Researcher: The target is a DUF6894 domain-containing protein from Rhizobium: MVMTRFYFHIRHGDQVERDLEGIEFPSVQAAEQEALKAAREMVAELVMQGQRIQDKIFEIDDEDGNRVLAVPFLSTVID

The starting antibody Fv, numbered sequentially along its heavy (HC) and light (LC) chains, is: VH: EVKLVESGPELKKPGETVKISCKASGFTLSLNSINWVKQAPGKGLKWMGWIRLLTGEATYADDFKGRFAFSLETSASTAYLQINNLKNEDTATYFCARGTPFSYDFGYWGQGTTLTVSS VL: DIVMTQAPATLSVTPGDRVSLSCRASQSIDNYLYWYQQKSHESPRLLLKYASTLLSGIPSRFSGSGSGSDFTLTINSVEPEDVGMYYCQNNYTPRRTFGGGTKLEIK

Modelled complex:
């Protein structure tokens, strides 16, 4: 089984919070599923705090720095 | 709601081992990390490293490579800091904090665990 | 590791004063600088992210400025409740080092 390291950066409007360590997954699909799960959890926290989620996005890169996924937080609540 | 609750105070002698716990609630142990921070009496905050909750992968600050180990018990949503071969200089308060890469990180801290190492 | 240097070590001020706390990084960290407040016998509290972004619930008298290697936390009008330690933290690298702290006291 070949594992690839993916970096889960988080965009907050004009700011990007970088994931400098990454996490290994066997596929882009596995990384996407974990990103969706994490985004749902973070949306729940933000809503409880009365904060907006519209400009928050997971921007996921592979180990070569190529963007392989983008998961807007808003997409986890509107389908 | 997100909470981190640490284990109670510890009194130890040099050479012994201590294991401090940090129980997380209100979030899934997934892409988040738990960071450990040391504060010696009257001193500043010193970052010790972190453990990635999904994988158990740990990163240690240079001064904390060796006698210090981070671990997880996922079924109990608990992270651990173990310190082996305790020395007097290990006397400090140890904080756990929910860490990066997520945006509001280090905004949630445990209450601190006081460790006293004396003969 | 990136060394974070804070100055002054102690600030003794009168309520209502405008104060500035300095933080210098040993190399450029762009704007990846966090500020924390720690009151006596408490856990640290995050005040600002990205050098200047104030967290929800933090009083507006707190502000931050700077980028690169020189950063400032400003308290526009100090209140007695602001007594405590203030720490800056590098968030540019995975090794999230703290500065030595500045003690703010009222006198």
């Amino acid at each position: 089984m070949v594992m690839t390291r993916f970096y889960f950066h988080i965009r907050h409007g004009d700011q990007v919070e970088r994931d400098l360590e990454g996490i290994e997954f066997p596929s882009v699909q596995a990384a996407e599923q974990e990103a969706l799960k994490a985004a749902r959890e973070m949306v729940a926290e933000l809503v409880m705090q009365g904060q907006r989620i519209q400009d928050k996005i997971f921007e996921i890169d592979d180990e070569d720095g190529n963007r392989v996924l983008a998961v807007p937080f808003l997409s986890t609540v509107i389908d | 709601e997100v909470k981190l609750v640490e284990s109670g105070p510890e009194l130890k002698k040099p050479g012994e081992t201590v294991k401090i716990s940090c129980k997380a609630s209100g979030f899934t142990l997934s892409l988040n990390s738990i960071n450990w921070v040391k504060q010696a009496p009257g001193k500043g905050l010193k970052w010790m490293g972190w453990i990635r909750l999904l994988t158990g992968e740990a990163t240690y600050a240079d001064d904390f490579k060796g006698r210090f180990a981070f671990s997880l018990e996922t079924s109990a949503s608990t992270a651990y800091l173990q310190i082996n071969n305790l020395k007097n200089e290990d006397t400090a308060t140890y904080f756990c904090a929910r860490g990066t890469p997520f945006s509001y990180d280090f905004g949630y801290w445990g209450q601190g665990t006081t460790l006293t190492v004396s003969s | 590791d990136i060394v974070m240097t804070q100055a002054p070590a102690t600030l003794s001020v009168t309520p209502g004063d405008r104060v500035s706390l300095s933080c210098r990084a040993s190399q450029s960290i762009d704007n990846y600088l966090y500020w924390y407040q720690q009151k006596s016998h408490e856990s640290p509290r995050l005040l600002l992210k990205y050098a200047s972004t104030l967290l929800s619930g933090i009083p507006s008298r707190f502000s931050g400025s700077g980028s690169g290697s020189d950063f400032t936390l400003t308290i526009n009008s100090v209140e007695p409740e602001d007594v405590g330690m203030y720490y800056c933290q590098n968030n540019y690298t995975p090794r999230r080092t703290f500065g030595g702290g500045t003690k703010l006291e009222i006198k």

Modeller: Every structure and every effect of a sequence change here is computed, not measured.

Researcher: Take HC Thr28→Lys + Ser30→Asp + Arg52→Tyr. Thr28 hydrogen-bonds to target Glu41, Ser30 grazes target Glu34, and Arg52 lies against target Ile23. True or false: predicted binding falls below the starting design's.

Modeller: True, far below. No reliable complex emerges. Placing Asp30 beside an acidic helix may cause repulsion.

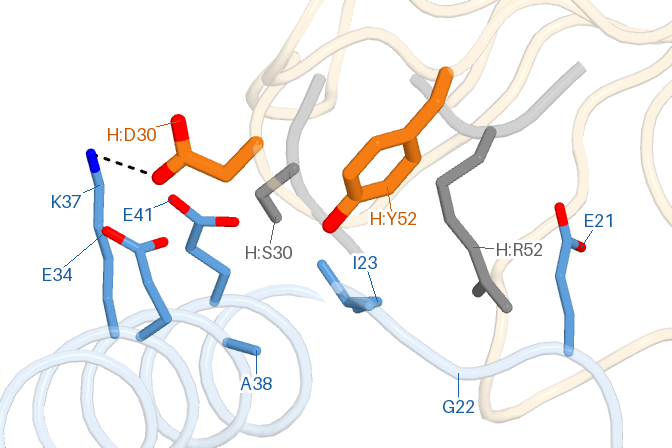
HC Arg52→Tyr and Ser30→Asp near target Ile23, Glu34 and Glu41, with old side chains gray, new ones orange and target residues blue. These views use one predicted model apiece and draw its polar contacts as dashes; the discussion ignores those that don't recur across predictions.

Researcher: Would HC Leu31→Asn + Phe102→Ile be worth keeping? Leu31 sits against target Phe8, Ile23, Glu34 and Ala38, and Phe102 against target Ile10, Met42 and Phe58.

Modeller: No, predicted binding drops sharply, and the pose is uncertain. Polar Asn31 probably suits its greasy pocket poorly, though Ile102 could contribute.

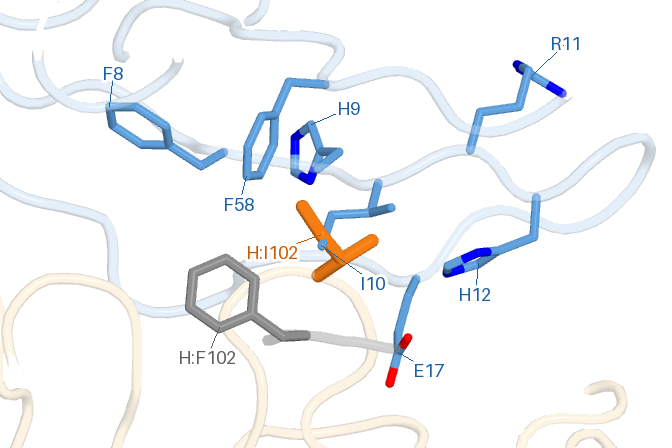
HC Phe102→Ile, overlaid on the earlier pose, near target Phe8, Ile10 and Phe58.

Researcher: HC Arg52 touches target Ile23, HC Tyr104 covers target Met42 and Leu46, and LC Tyr50 hydrogen-bonds to target Glu17. Is HC Arg52→Gln + HC Tyr104→Trp + LC Tyr50→Phe predicted to bind better?

Modeller: Yes, and it becomes the incumbent. Gln52 hydrogen-bonds to the target's Gly22 backbone, Trp104 rests on Met42, and Phe50 on Gln15 and Glu17. The new backbone bond may help, but the credit can't be divided.

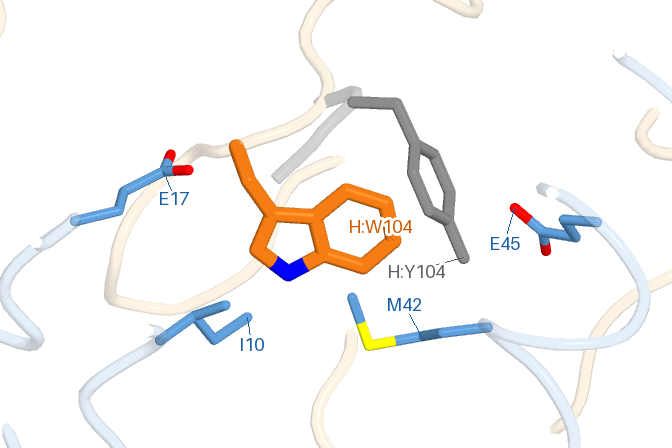
HC Tyr104→Trp near target Met42 and Glu45, with the old binder overlaid on the new pose.

Researcher: Next is HC Ser30→Asp + LC Asn31→Tyr + LC Pro94→Tyr. Ser30 now hydrogen-bonds to target Glu34, Asn31 brushes target Gln15, and Pro94 meets target Leu20. True or false: predicted binding trails the incumbent.

Modeller: True, by a wide margin, with no dependable pose. Asp30 is again suspect, though the bulky tyrosines might also crowd the interface.

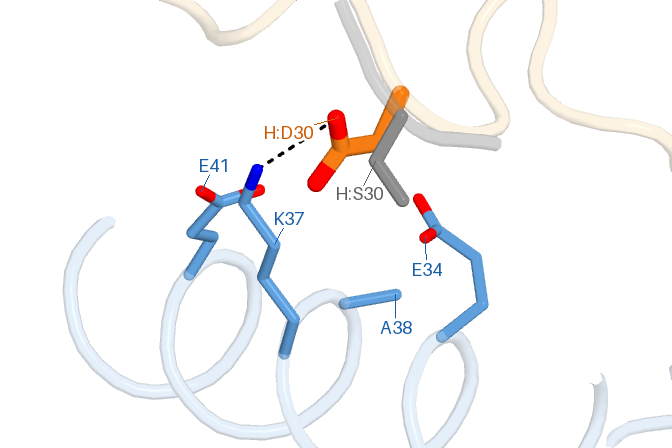
HC Ser30→Asp beside target Glu34, Lys37 and Glu41.

Researcher: Would HC Leu31→His + Glu57→Tyr + Tyr108→Leu be worth adopting? Leu31 occupies the target's Phe8 pocket, Glu57 forms a salt bridge with target Arg5, and Tyr108 hydrogen-bonds to target Gln49.

Modeller: No, predicted binding declines. His31 touches only target Glu34, while Tyr57 and Leu108 make no lasting contact. The vacated pocket and broken bridge probably both cost something.

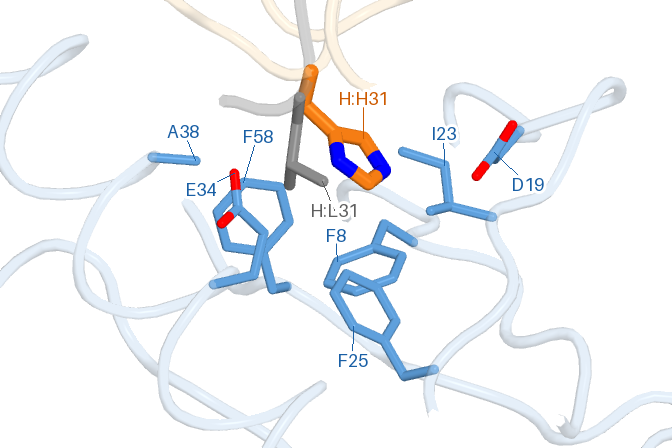
HC Leu31→His near target Phe8, Ile23, Glu34 and Phe58.

Researcher: HC Ser103 skims target Glu17, HC Tyr108 bonds to target Gln49, and LC Phe50 lies on target Gln15 and Glu17. Is HC Ser103→Ala + HC Tyr108→Gln + LC Phe50→Gln the better predicted binder?

Modeller: No, it is comparable. Ala103 stays marginal and Gln108 lets go. Gln50 hydrogen-bonds to the target's Val16 backbone while LC Tyr32 loses that bond, perhaps an even trade.

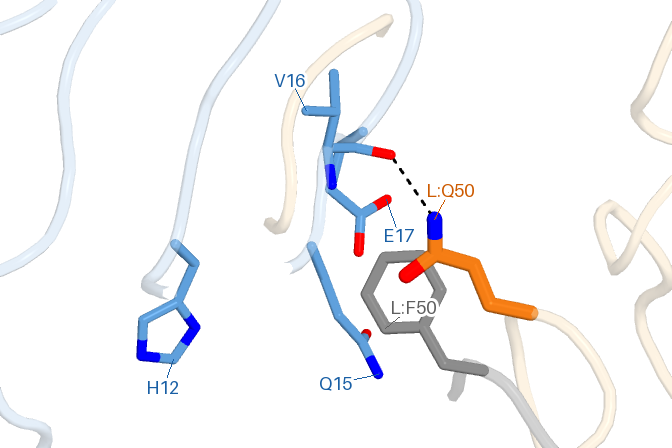
LC Phe50→Gln beside target Gln15, Val16 and Glu17.

Researcher: In HC Phe27→Ile + Ser30→Phe + Ser103→Asn, the old residues respectively graze target Glu41 and Glu45, bond to target Glu34, and skim target Glu17. True or false: modelled binding weakens.

Modeller: True. Ile27 loses touch and Asn103 adds little. Phe30 reaches the Phe8 pocket, but HC Thr28 loses its bond to target Glu41, and HC Arg98 its bridge to target Glu45. The added packing may distort the loop.

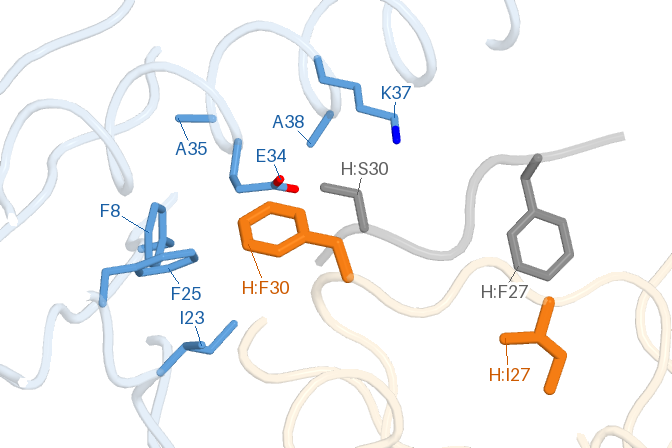
HC Ser30→Phe and Phe27→Ile near target Phe8, Ile23 and Glu34.

Researcher: Should we keep HC Leu54→Phe + LC Tyr32→Phe + LC Tyr92→Lys? Leu54 contacts target Phe25 and Glu34, while the tyrosines hydrogen-bond with target Val16 and Arg18.

Modeller: No, binding is expected to decline. Phe54 settles on target Ile23 and Phe25, but Phe32 lacks the bonding hydroxyl and Lys92 merely brushes target Leu20. Losing the tyrosines' grip probably outweighs any gain.

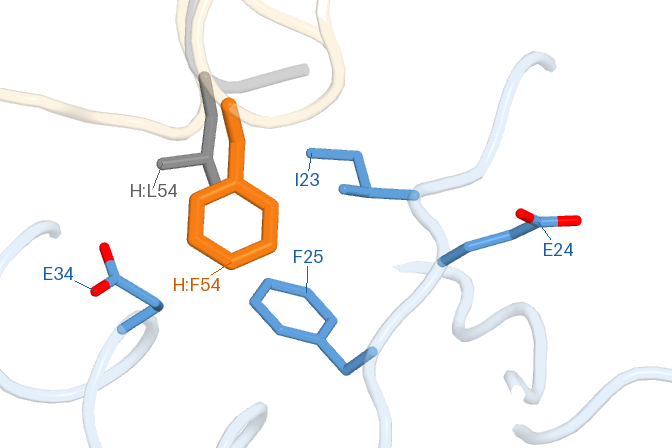
HC Leu54→Phe near target Ile23, Phe25 and Glu34.

Researcher: Is LC Tyr34→Asn + Phe50→Ile + Tyr92→Leu predicted to be better? Tyr34 has no stable contact, Phe50 covers target Gln15 and Glu17, and Tyr92 holds target Arg18.

Modeller: No, worse. Asn34 makes no contact either, Ile50 keeps only Glu17, and Leu92 hardly reaches Arg18. Flat rings may cover this exposed strand and loop better than branched side chains.

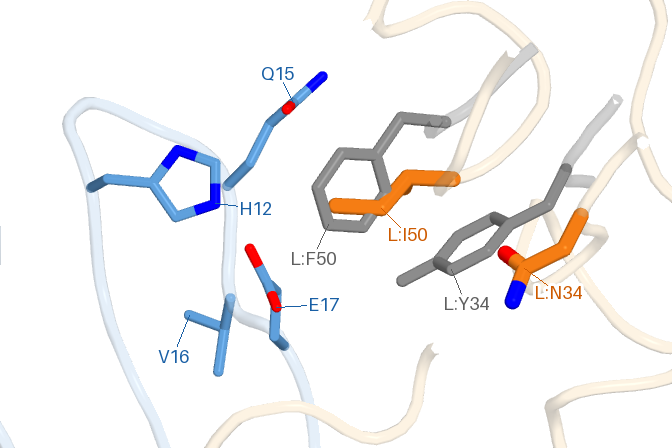
LC Phe50→Ile and Tyr34→Asn near target Gln15, Val16 and Glu17.

Researcher: HC Phe102 nestles against target Phe8, Ile10 and Phe58, and HC Trp104 against target Met42. True or false: HC Phe102→Ile + Trp104→Ile lowers predicted binding.

Modeller: False, it holds about level. Ile102 keeps Ile10, and Ile104 touches Met42 and Leu46. Neither ring seems essential, which points toward HC Asn31 as the second mutant's problem.

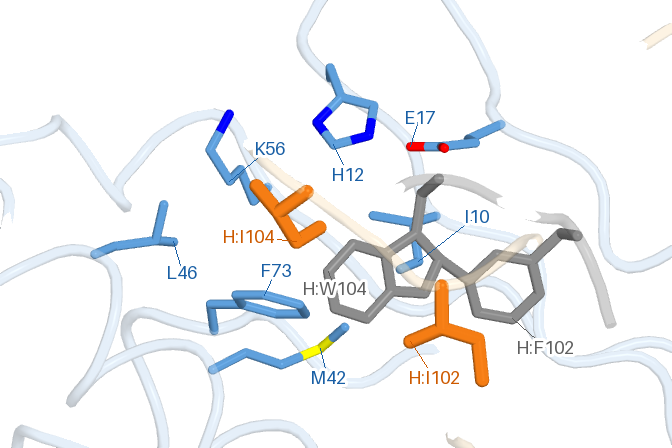
HC Phe102→Ile and Trp104→Ile near target Ile10, Met42 and Leu46, with the old binder overlaid on the new pose.

Researcher: Would HC Phe27→Arg + Leu31→Phe + Trp50→Ile be worth adopting? Phe27 grazes target Glu41 and Glu45, Leu31 sits in the Phe8 pocket, and Trp50 leans on target Glu21.

Modeller: Yes, predicted binding improves, making this the incumbent. Arg27 replaces HC Arg98 in bridging to Glu45, and Ile50 retains Glu21. Phe31 extends the pocket contacts to target Glu34 and Ala35, plausibly filling it better. The third HC loop also shifts its contacts.

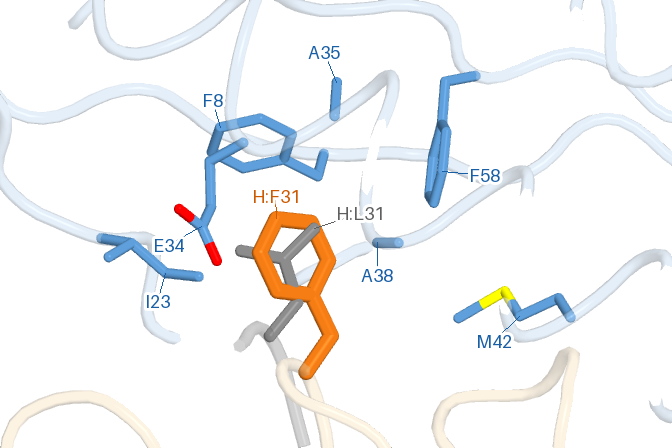
HC Leu31→Phe among target Phe8, Ile23, Ala38 and Phe58.

Researcher: HC Phe31 fills that pocket, HC Glu57 pairs with target Arg5, and LC Asn91 brushes target Leu20. Is HC Phe31→Val + HC Glu57→Asp + LC Asn91→Ser predicted to bind better?

Modeller: No, much worse. Val31 touches only target Glu34, and Asp57 and Ser91 lose contact. Valine and aspartate preserve the chemistry but are probably too short.

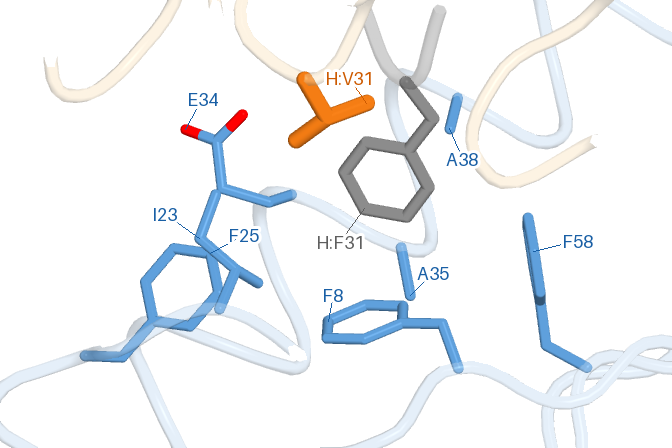
HC Phe31→Val near target Phe8, Ile23, Glu34 and Phe58.

Researcher: HC Ile50 rests on target Glu21, and LC Tyr34 now hydrogen-bonds to target Glu17. True or false: HC Ile50→Lys + LC Tyr34→Val reduces expected binding.

Modeller: True, steeply. Lys50 touches Glu21 without forming a salt bridge. Val34 and HC Ser103 lose their bonds to Glu17, and HC Gln52 its bond to target Gly22. An unpaired charge and lost hydrogen bonds could both matter.

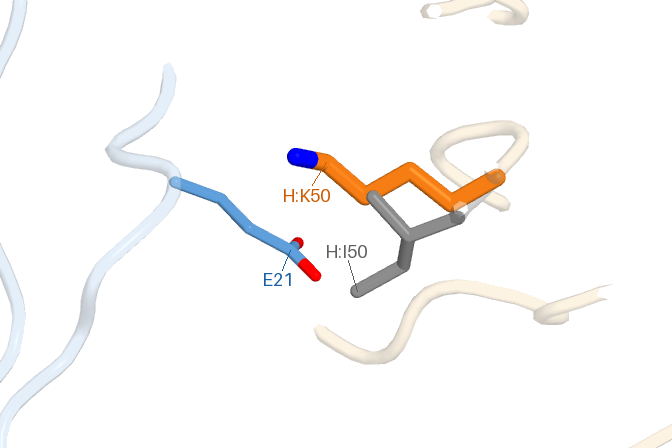
HC Ile50→Lys beside target Glu21.

Researcher: Would HC Phe102→Asp + Trp104→Asn be worth keeping? Phe102 now lies by target His12, Leu46, Gln51 and Lys56. Trp104 bonds to the target's Phe8 backbone and covers its Ile10 and Glu17 through Asp19.

Modeller: Yes, predicted binding rises, and this is the new incumbent. Asp102 adds a hydrogen bond to His12 and a salt bridge to Lys56. Asn104 makes backbone hydrogen bonds with Glu17 and Arg18. The shifted loop apparently faces a surface that suits polar partners.

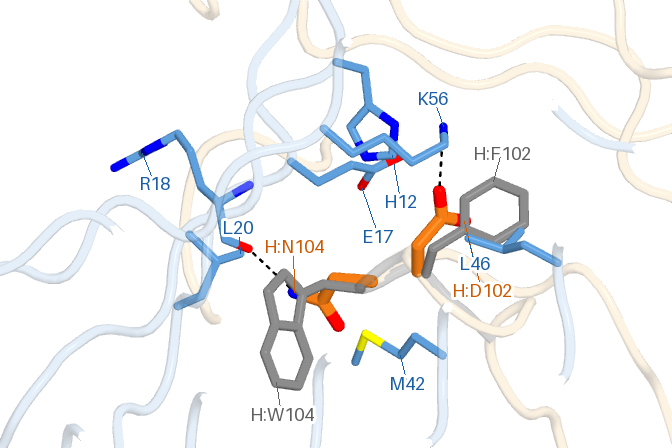
HC Phe102→Asp and Trp104→Asn near target His12, Glu17, Arg18 and Lys56.

Researcher: HC Asp102 holds target His12 and Lys56, and HC Ser103 bonds to target Glu17. Is HC Asp102→Trp + Ser103→Tyr the better predicted binder?

Modeller: No, about equal. Trp102 spreads over target Ile10, His12, Leu46 and Lys56, and Tyr103 bonds to the target's Phe8 backbone. Broader packing may offset the lost salt bridge.

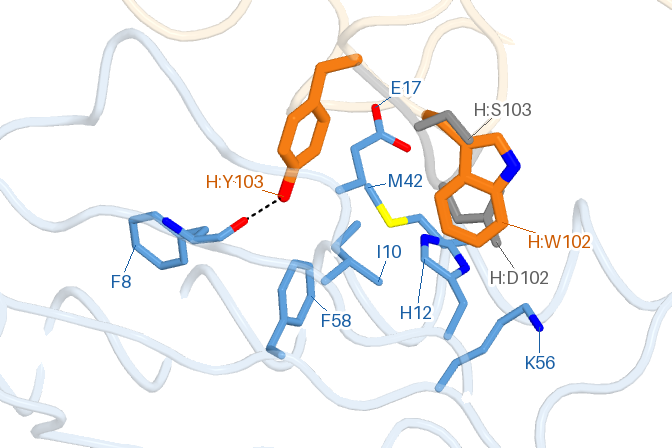
HC Asp102→Trp and Ser103→Tyr near target Phe8, Ile10, His12 and Lys56.

Researcher: LC Asn31 now hydrogen-bonds to target Gln15, and LC Phe50 spans target Gln15 through Glu17. True or false: LC Asn31→Ser + Phe50→Leu weakens modelled binding.

Modeller: True. Ser31 disengages and Leu50 retains only Gln15. LC Thr53 picks up a bond to Gln15, but apparently that cannot make up for thinner coverage of the strand.

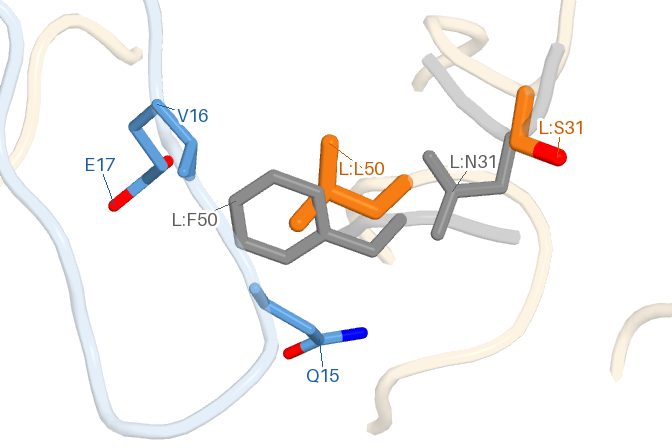
LC Phe50→Leu and Asn31→Ser near target Gln15, Val16 and Glu17.

Researcher: Should we adopt HC Ile50→Trp + Ser103→His + Tyr108→Asp? Ile50 contacts target Glu21, Ser103 bonds to target Glu17, and Tyr108 grazes target Gln49.

Modeller: No, predicted binding falls a long way. Trp50 and His103 hydrogen-bond to Glu21 and Glu17, while Asp108 makes no lasting contact. HC Phe31 loses target Met42, and HC Pro101 loses target Glu45 and Leu46. The contacts don't fully explain so large a drop.

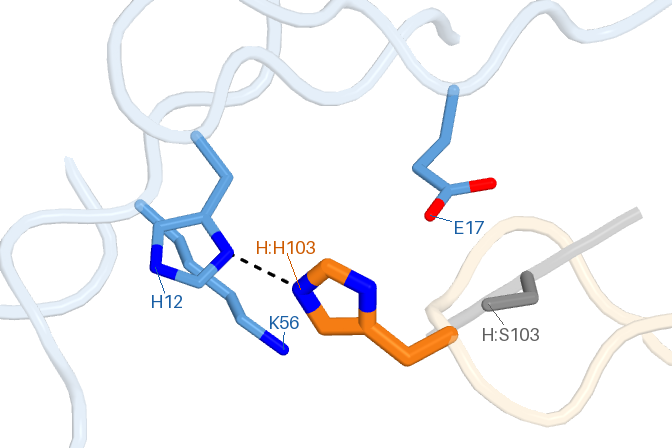
HC Ser103→His near target His12, Glu17 and Lys56, with the old binder overlaid on the new pose.

Researcher: Which design comes out best overall?

Modeller: The one from HC Phe102→Asp + Trp104→Asn, which also carries HC Phe27→Arg + Leu31→Phe + Trp50→Ile + Arg52→Gln and LC Tyr50→Phe. It has a confidently modelled interface and is predicted to bind far better than the start: VH: EVKLVESGPELKKPGETVKISCKASGRTLSFNSINWVKQAPGKGLKWMGIIQLLTGEATYADDFKGRFAFSLETSASTAYLQINNLKNEDTATYFCARGTPDSNDFGYWGQGTTLTVSS VL: DIVMTQAPATLSVTPGDRVSLSCRASQSIDNYLYWYQQKSHESPRLLLKFASTLLSGIPSRFSGSGSGSDFTLTINSVEPEDVGMYYCQNNYTPRRTFGGGTKLEIK

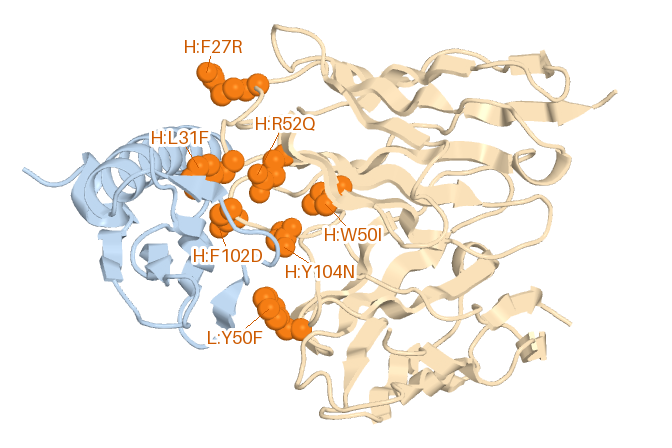
The final complex, with the target pale blue, the binder pale orange and side chains that differ from the start as orange spheres.

Researcher: What does this target want from a binder?

Modeller: Substitutions always came in groups, so single-position lessons are inferences. The predictions favor a large hydrophobic residue at HC 31, with Phe filling the pocket of target Phe8, Ile23, Ala38 and Phe58. Around it they favor HC Glu57 reaching target Arg5 and HC Gln52 bonding to the target's Gly22 backbone. HC 102 to 104 are more permissive: Asp-Ser-Asn bonds to target His12, Lys56, Glu17 and Arg18, but aromatic packing does about as well.

Along target Gln15 through Arg18, they favor LC Asn31, tyrosines at LC 32, 34 and 92, and Phe at LC 50, where Gln also seems tolerated. They argue against small or polar residues at HC 31, Asp at HC 30 beside the acidic helix, Lys at HC 50, and replacing those LC rings with aliphatic side chains.